The target was the DNA polymerase beta domain protein region from Spirosoma: MTDEQFLQAVKRQVCELDPQAEVWLFGSRARGDARDDSDWDFFVLTDKPVNWTYKRQLRDHLYDVGFNTNHIISTIIQSTKDVPFLAATDLYQNVMDEGKRL

The starting binder was this nanobody, numbered sequentially along the chain: EVQLVESGGGLVQPGGSLRLSCAASGFTYPSYADSWVRQAPGKGLEWVSYILGPEGYTNYADSVKGRFTISRDNSKNTLYLQMNSLRAEDTASYYCARATRDVPGKLVWGQGTLVTVSS

Modelled complex:
Amino acid sequence: MTDEQFLQAVKRQVCELDPQAEVWLFGSRARGDARDDSDWDFFVLTDKPVNWTYKRQLRDHLYDVGFNTNHIISTIIQSTKDVPFLAATDLYQNVMDEGKRL
Amino acid sequence: EVQLVESGGGLVQPGGSLRLSCAASGFTYPSYADSWVRQAPGKGLEWVSYILGPEGYTNYADSVKGRFTISRDNSKNTLYLQMNSLRAEDTASYYCARATRDVPGKLVWGQGTLVTVSS
Repeated sequence: MTDEQFLQAVKRQVCELDPQAEVWLFGSRARGDARDDSDWDFFVLTDKPVNWTYKRQLRDHLYDVGFNTNHIISTIIQSTKDVPFLAATDLYQNVMDEGKRL
Repeated sequence: EVQLVESGGGLVQPGGSLRLSCAASGFTYPSYADSWVRQAPGKGLEWVSYILGPEGYTNYADSVKGRFTISRDNSKNTLYLQMNSLRAEDTASYYCARATRDVPGKLVWGQGTLVTVSS
């Protein structure tokens, strides 16, 4: 599975759980300076409540993709309701500047 | 020096309309998000609406969807909030806020404009 095929599989699994979610790849994989053992970092914006149930469901949807590719998937999940306050953070600005929207 | 200045608040009857403006000046970096945030008397801050980056993606709090419209005129460096079908619970001070690298790590805030919805 190519990197692009992997990213599309991640997007597909997120959208099966949450069709309106927005997903970015960020971090070293998006910048192009990843080591072979670097995590695949994803930033997810959702209109749904961000709670333990949502986080577990998302992890379950991504399990097979991560297992079958031997990729470590890391997610940061934020509510669209928090964006006005999150947008000032380095994390959010770096995701928007350096990230790849899937 | 970066600055946001709100205007357009006032007293309006229930069911009425107001248009708020937020004039931006002094910014040299792009906006990552422009937003309207309100504070009812004795309450905490409640986000109302935002518009993201140059693409202009918008979102609204459930309590205002269908009644309020955020927009931005980049040629005038001005953010707007069109408020229709106003209700007593919309009574609040309304603030505009901007996330930008001009002020790293925090929002730039205006001083607010008061909206009172009363018979």

All structures and changes in binding described here were predicted by computation, and none was measured.

The first variant combined Tyr32Ser, Tyr50Val and Leu52Phe. The binder's Tyr32, in CDR1, had rested against target Gln93, Met96 and Asp97, hydrogen bonding to the last. In CDR2, Tyr50 had covered target Thr80, Val83 and Pro84 and bonded to the Thr80 backbone, while Leu52 had grazed Val83 and Tyr92. Predicted affinity decreased sharply, and no reliable binding mode emerged. Removing two aromatic rings probably stripped too much packing from the target's helices, although no change was tested alone. The starting design remained the template.

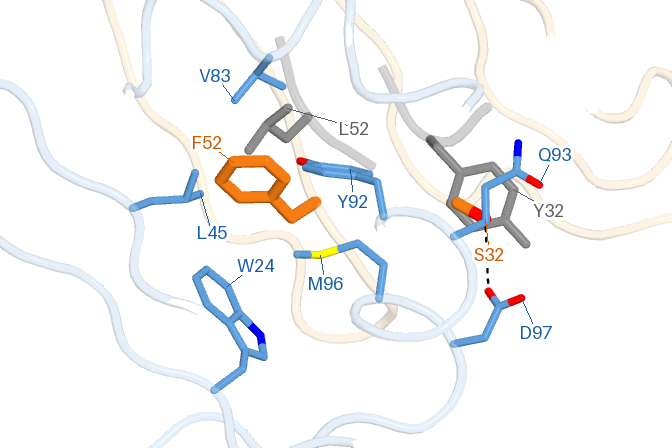
Tyr32Ser and Leu52Phe, with old side chains gray, new ones orange, and target residues, including Val83, Tyr92 and Asp97, blue. Only one of the repeated predictions is pictured each time, with dashes for its possible hydrogen bonds; the text goes by what most predictions agree on, which may be fewer bonds.

Next came Pro30Gly, Tyr57Ser and Thr100Ser, one in each CDR. Neither Pro30 nor Tyr57 had made lasting contact with the target, and Thr100 had only brushed its Gln93. This variant was superior by the score and became the template. The replacements made no additional contacts, so the interface did not explain the gain.

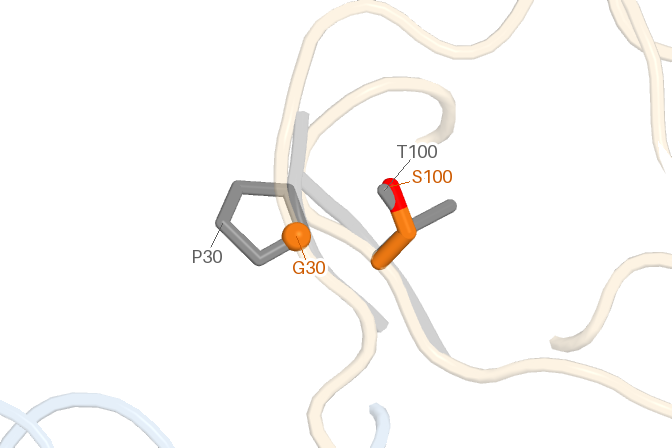
Thr100Ser and Pro30Gly, with no target residue near enough to draw.

Leu52Trp was then tried with Val103Thr and Pro104Lys. Leu52 had sat at the edge of target Val83 and Tyr92, and the two CDR3 residues had no regular partners. The combination was expected to reduce affinity and was dropped. Trp52 reached a broad hydrophobic patch of target Trp24, Phe43, Leu45, Val83, Tyr92, Val95 and Met96, but the nanobody also shifted on the target. That rearrangement, or the loss of a loop-stiffening proline, may have cost more than the added burial returned.

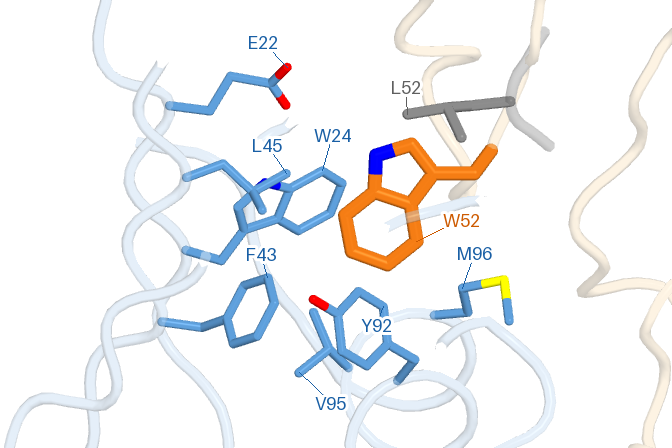
Leu52Trp among target Trp24, Phe43, Leu45, Tyr92 and Met96.

Another variant carried Tyr32Leu, Ser35Trp and Arg101Tyr. Tyr32 had lain along the target helix bearing Gln93 and Asp97, and Ser35 in CDR1 had just reached target Pro84. The binder's Arg101, in CDR3, had hydrogen bonded to Gln93 and Asn94 and formed a salt bridge with Asp97. The result was far inferior to the template by the score, with no dependable complex. Tyrosine cannot supply arginine's charge, nor leucine a side-chain hydrogen bond, so the hold on that helix probably suffered.

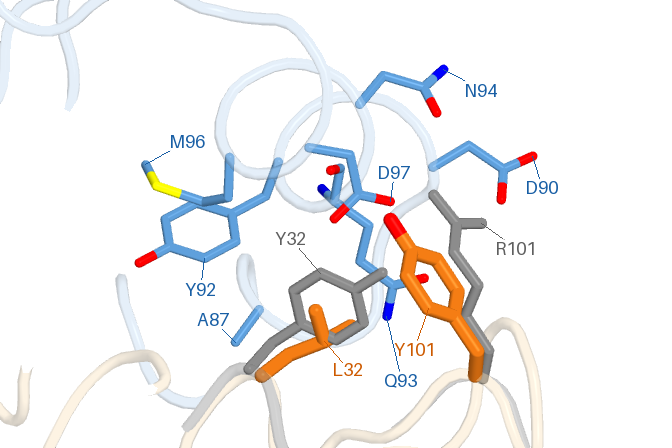
Arg101Tyr and Tyr32Leu beside target Gln93, Asn94, Met96 and Asp97.

Tyr32Phe, Tyr50Trp and Gly105Glu followed. The tyrosines had hydrogen bonded to target Asp97 and the Thr80 backbone, respectively, and Gly105 in CDR3 had shared a main-chain hydrogen bond with target Ala88. There was a large decrease in predicted affinity, and the binder's placement became uncertain. Both aromatic changes preserved a ring, which made the glycine a reasonable suspect: glutamate adds bulk and charge and restricts the backbone where it had approached the target closely.

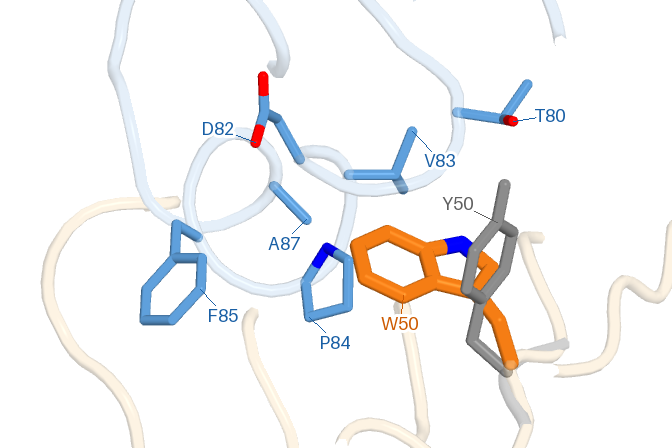
Tyr50Trp near target Thr80, Val83 and Pro84.

The next combination was Tyr50Trp, Leu52Trp and Lys106Ser. Tyr50 had leaned on target Thr80, Val83 and Pro84, whereas Leu52 had only skimmed Val83 and Tyr92, and Lys106 in CDR3 had skimmed Ala88. Predicted affinity increased greatly, making this the new template. Trp50 kept the hydrogen bond to the Thr80 backbone and lay against Lys81, Val83 and Pro84. Trp52 settled against Thr80 and Val83 and hydrogen bonded to target Glu22. Unchanged binder residues gained partners too: Tyr32 met Tyr92, Ser57 bonded to Glu22, and Glu55 formed a salt bridge with the target's own Arg101.

An indole offers a broad nonpolar face plus a hydrogen bond donor, which plausibly suited this mix of hydrophobic surface and oxygen acceptors. Each tryptophan had already appeared in an inferior variant, so their value seemed to depend on each other or on the accompanying changes.

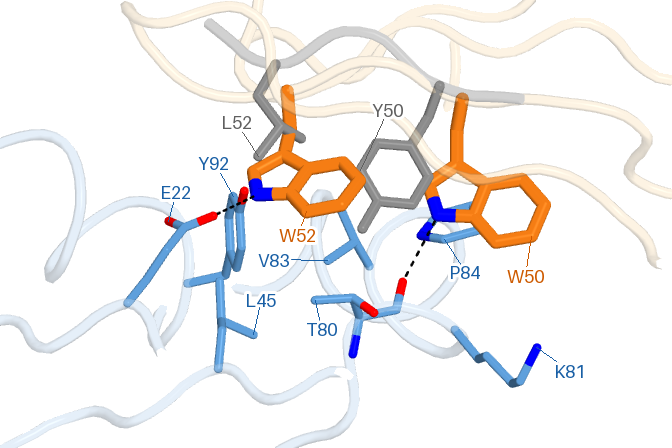
Tyr50Trp and Leu52Trp with target Glu22, Thr80, Lys81, Val83 and Pro84.

On that template, Trp52Leu, Glu55Gly and Ser100Asp were made together. Trp52 had engaged target Glu22, Thr80 and Val83, Glu55 in CDR2 had paired with target Arg101, and Ser100 had lightly touched Gln93. These changes were expected to reduce affinity severely, and no convincing pose was found. The likely cause was the removal of both an indole and a salt bridge from CDR2, though the new charge in CDR3 could have contributed.

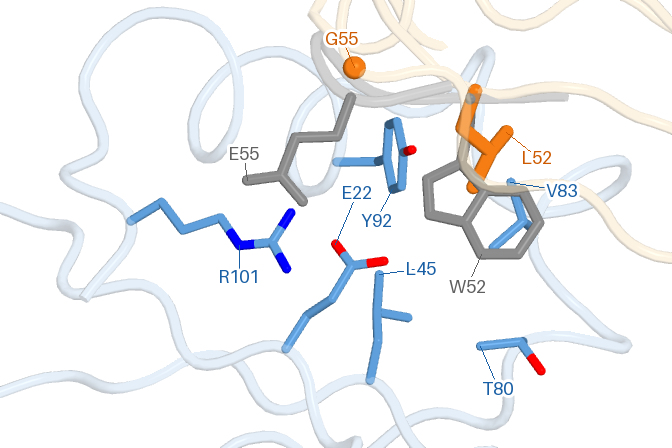
Trp52Leu and Glu55Gly facing target Glu22, Thr80, Val83 and Arg101.

Tyr32Phe returned alongside Asn59Gln and Ser106Gly. Tyr32 had contacted target Tyr92, Gln93, Met96 and Asp97, Asn59 in CDR2 had hydrogen bonded to Thr80, and Ser106 had grazed Ala88. Predicted affinity was essentially unchanged, so the template stayed. Phe32 preserved the packing without the Asp97 hydrogen bond, Gln59 still bonded to Thr80, and Gly106 remained marginal. Elsewhere, binder Ala99 lost its contact with Ala88, while binder Lys65 no longer sat near the similarly charged target Lys81. Small effects may have cancelled, but the ring at position 32 appeared to matter more than its hydroxyl. This also strengthened the earlier suspicion of Gly105Glu, since both its companions had now been tolerated.

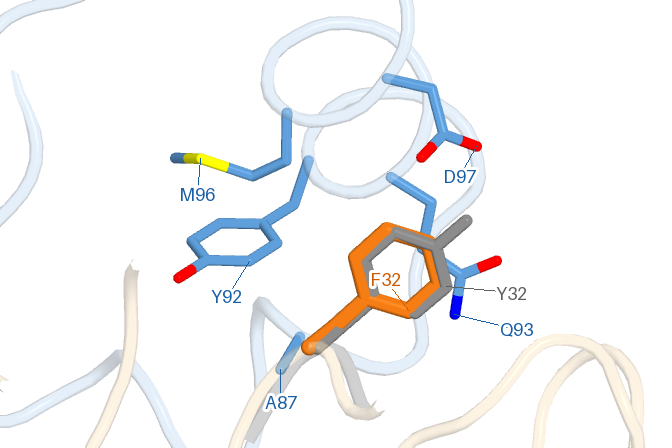
Tyr32Phe against target Tyr92, Gln93, Met96 and Asp97.

Glu55Gly, Ser57Tyr and Asp102Glu came next. Glu55 had formed the salt bridge to target Arg101 and Ser57 a hydrogen bond to Glu22, while Asp102 in CDR3 had no consistent partner. By the score, this variant was much inferior, and its binding geometry was unresolved. Glycine removed the charge pair, and tyrosine may have been too long to reproduce serine's bond beside the enlarged residue 52.

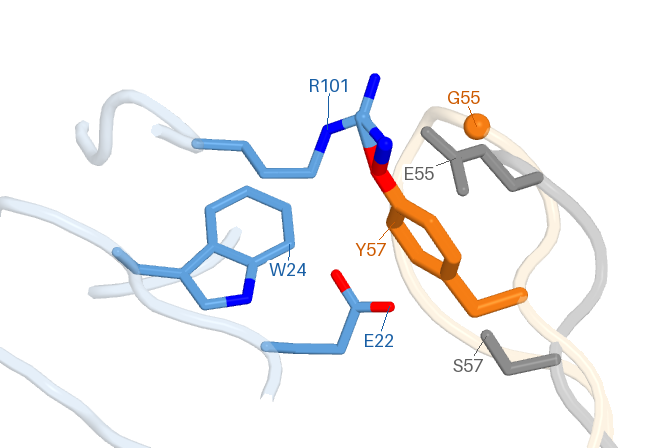
Ser57Tyr and Glu55Gly near target Glu22, Trp24 and Arg101.

A further variant introduced Tyr32Trp, Ser35Glu and Gly105Arg. Tyr32 had lain on the target helix from Tyr92 to Asp97, whereas Ser35 and Gly105 had made only glancing contact with Pro84 and Ala88, respectively. Predicted affinity decreased steeply, leaving no trustworthy interface to inspect. All three replacements were larger and two were charged, so crowding or poorly solvated charge was plausible. A light contact need not mean spare room.

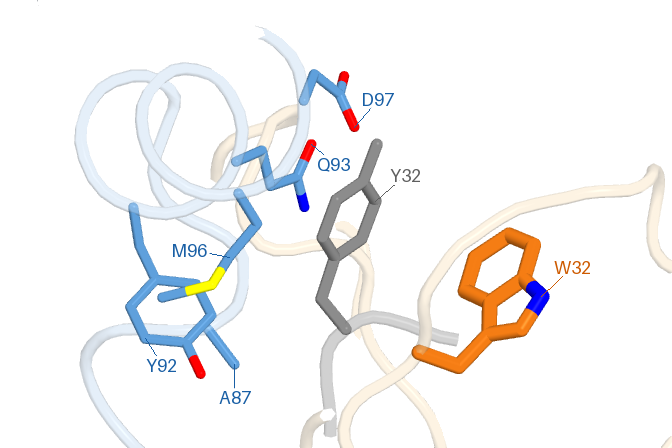
Tyr32Trp beside target Ala87, Tyr92, Gln93, Met96 and Asp97.

Ala33Gly in CDR1 was combined with Ser100His and Leu107Val in CDR3. The old contacts were all faint: Ala33 with target Val83 and Ala87, Ser100 with Gln93, and Leu107 with Pro84 and Ala88. The set was expected to reduce affinity greatly and gave no well-defined complex. Such slight contacts did not account for the loss, which may instead have reflected altered loop shape.

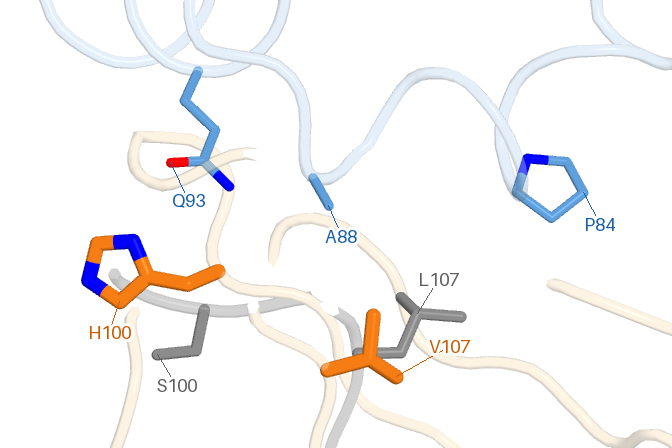
Leu107Val and Ser100His with target Pro84, Ala88 and Gln93.

Then came Trp50Leu, Trp52Lys and Ser106Val. The tryptophans had covered the target's Thr80 to Pro84 stretch and bonded to its backbone and to Glu22, while Ser106 had brushed Ala88. The variant proved far inferior by the score and could not be placed reliably. Lysine might in principle pair with Glu22, but it and leucine apparently could not replace two flat rings with fixed donors.

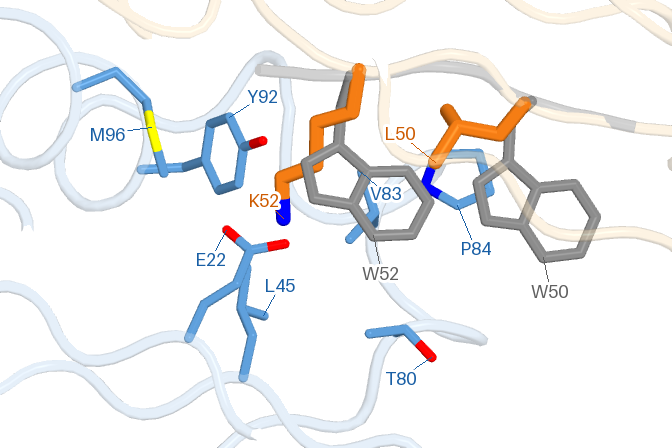
Trp50Leu and Trp52Lys near target Glu22, Thr80, Val83 and Pro84.

Tyr32Ala, Ser35Asp and Ser100Thr were tested together. Tyr32 had pressed against target Tyr92, Gln93, Met96 and Asp97, and the serines had just reached Pro84 and Gln93, respectively. Predicted affinity decreased by a wide margin, with no clear docking arrangement. Threonine at position 100 had been compatible with the starting complex, so the missing ring or the carboxylate near nonpolar Pro84 seemed the likelier main cause.

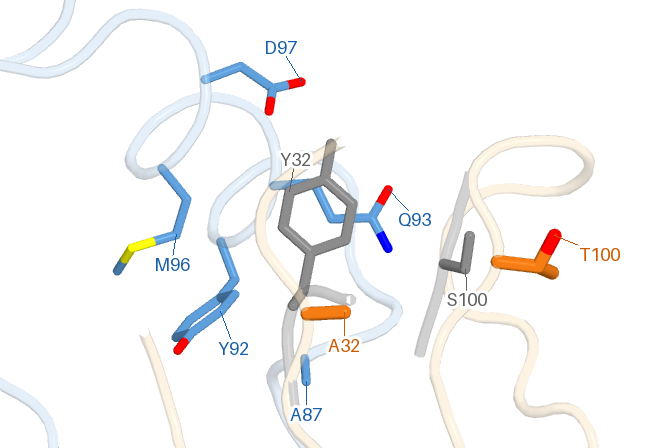
Tyr32Ala and Ser100Thr alongside target Tyr92, Gln93, Met96 and Asp97.

Within CDR3, another variant made Ser100Leu, Arg101Trp and Leu107Ala. Binder Arg101 had linked target Gln93, Asn94 and Asp97, while Ser100 had grazed Gln93, and Leu107 had grazed Pro84 and Ala88. A major reduction in affinity was expected, and the pose was uncertain. As with tyrosine earlier, an aromatic ring probably could not replace arginine's charge and multiple donors, though neither change was isolated.

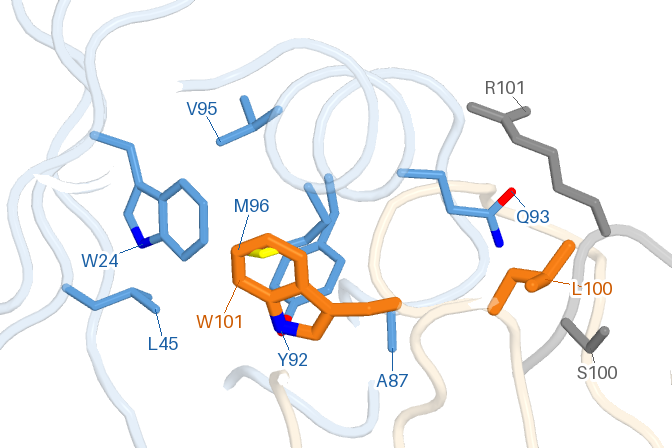
Arg101Trp and Ser100Leu with target Ala87, Tyr92, Gln93 and Met96.

Ser35Phe, Trp52Leu and Ser106His formed the next set. Trp52 had bonded to target Glu22 and rested on Thr80 and Val83, while the serines had lain at the fringes of Pro84 and Ala88. Predicted affinity decreased heavily, and no credible complex resulted. Leucine again removed the indole's surface and donor, and phenylalanine may have overfilled position 35.

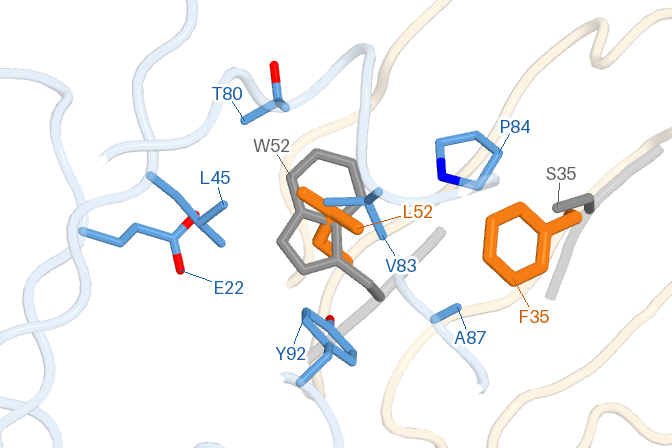
Trp52Leu and Ser35Phe near target Glu22, Thr80, Val83 and Pro84.

Ala33Ile, Ser100Leu and Ser106Val were also tried. Ala33 had lightly met target Val83 and Ala87, as Ser100 had Gln93 and Ser106 had Ala88. This variant was far inferior to the template by the score, without a settled binding mode. The old contacts offered little explanation, but branched hydrophobic side chains may have crowded or reshaped the loops.

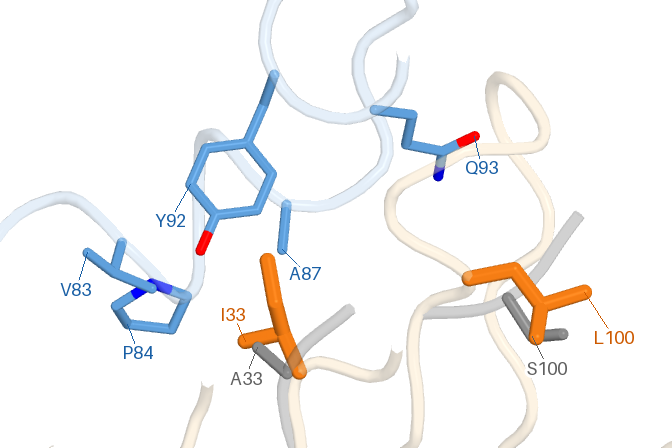
Ala33Ile and Ser100Leu among target Val83, Ala87, Tyr92 and Gln93.

The best design overall therefore carried Pro30Gly, Tyr57Ser and Thr100Ser, followed by Tyr50Trp, Leu52Trp and Lys106Ser. Together these were expected to enhance affinity greatly over the start, and the interface was modelled with confidence.

Its sequence was: EVQLVESGGGLVQPGGSLRLSCAASGFTYGSYADSWVRQAPGKGLEWVSWIWGPEGSTNYADSVKGRFTISRDNSKNTLYLQMNSLRAEDTASYYCARASRDVPGSLVWGQGTLVTVSS

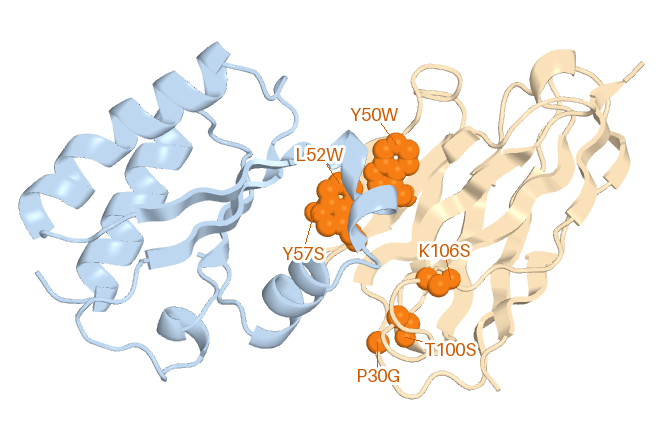
The whole final complex, with the target pale blue, the binder pale orange, and side chains that differ from the start as orange spheres.

For this target, the predictions favored paired tryptophans at binder positions 50 and 52, covering the target's Thr80 to Pro84 stretch and donating hydrogen bonds to the Thr80 backbone and Glu22. Around them, the favored design had an acid at 55 for target Arg101, a small hydroxyl side chain at 57 for Glu22, and an amide at 59 for Thr80. The target helix from Tyr92 to Asp97 was best served by tyrosine or phenylalanine at binder position 32 and arginine at 101. The binder's framework Trp47, against Pro84 and Phe85, and its Ala99, against Ala87 and Ala88, added nonpolar contact but were never varied.

The predictions disfavored variants that removed the rings at 32, 50 or 52, gave up either salt bridge, put bulk or charge at 33, 35, 100 or 105, or shortened Leu107. Because changes always came in groups, those preferences were inferred from combinations rather than established position by position.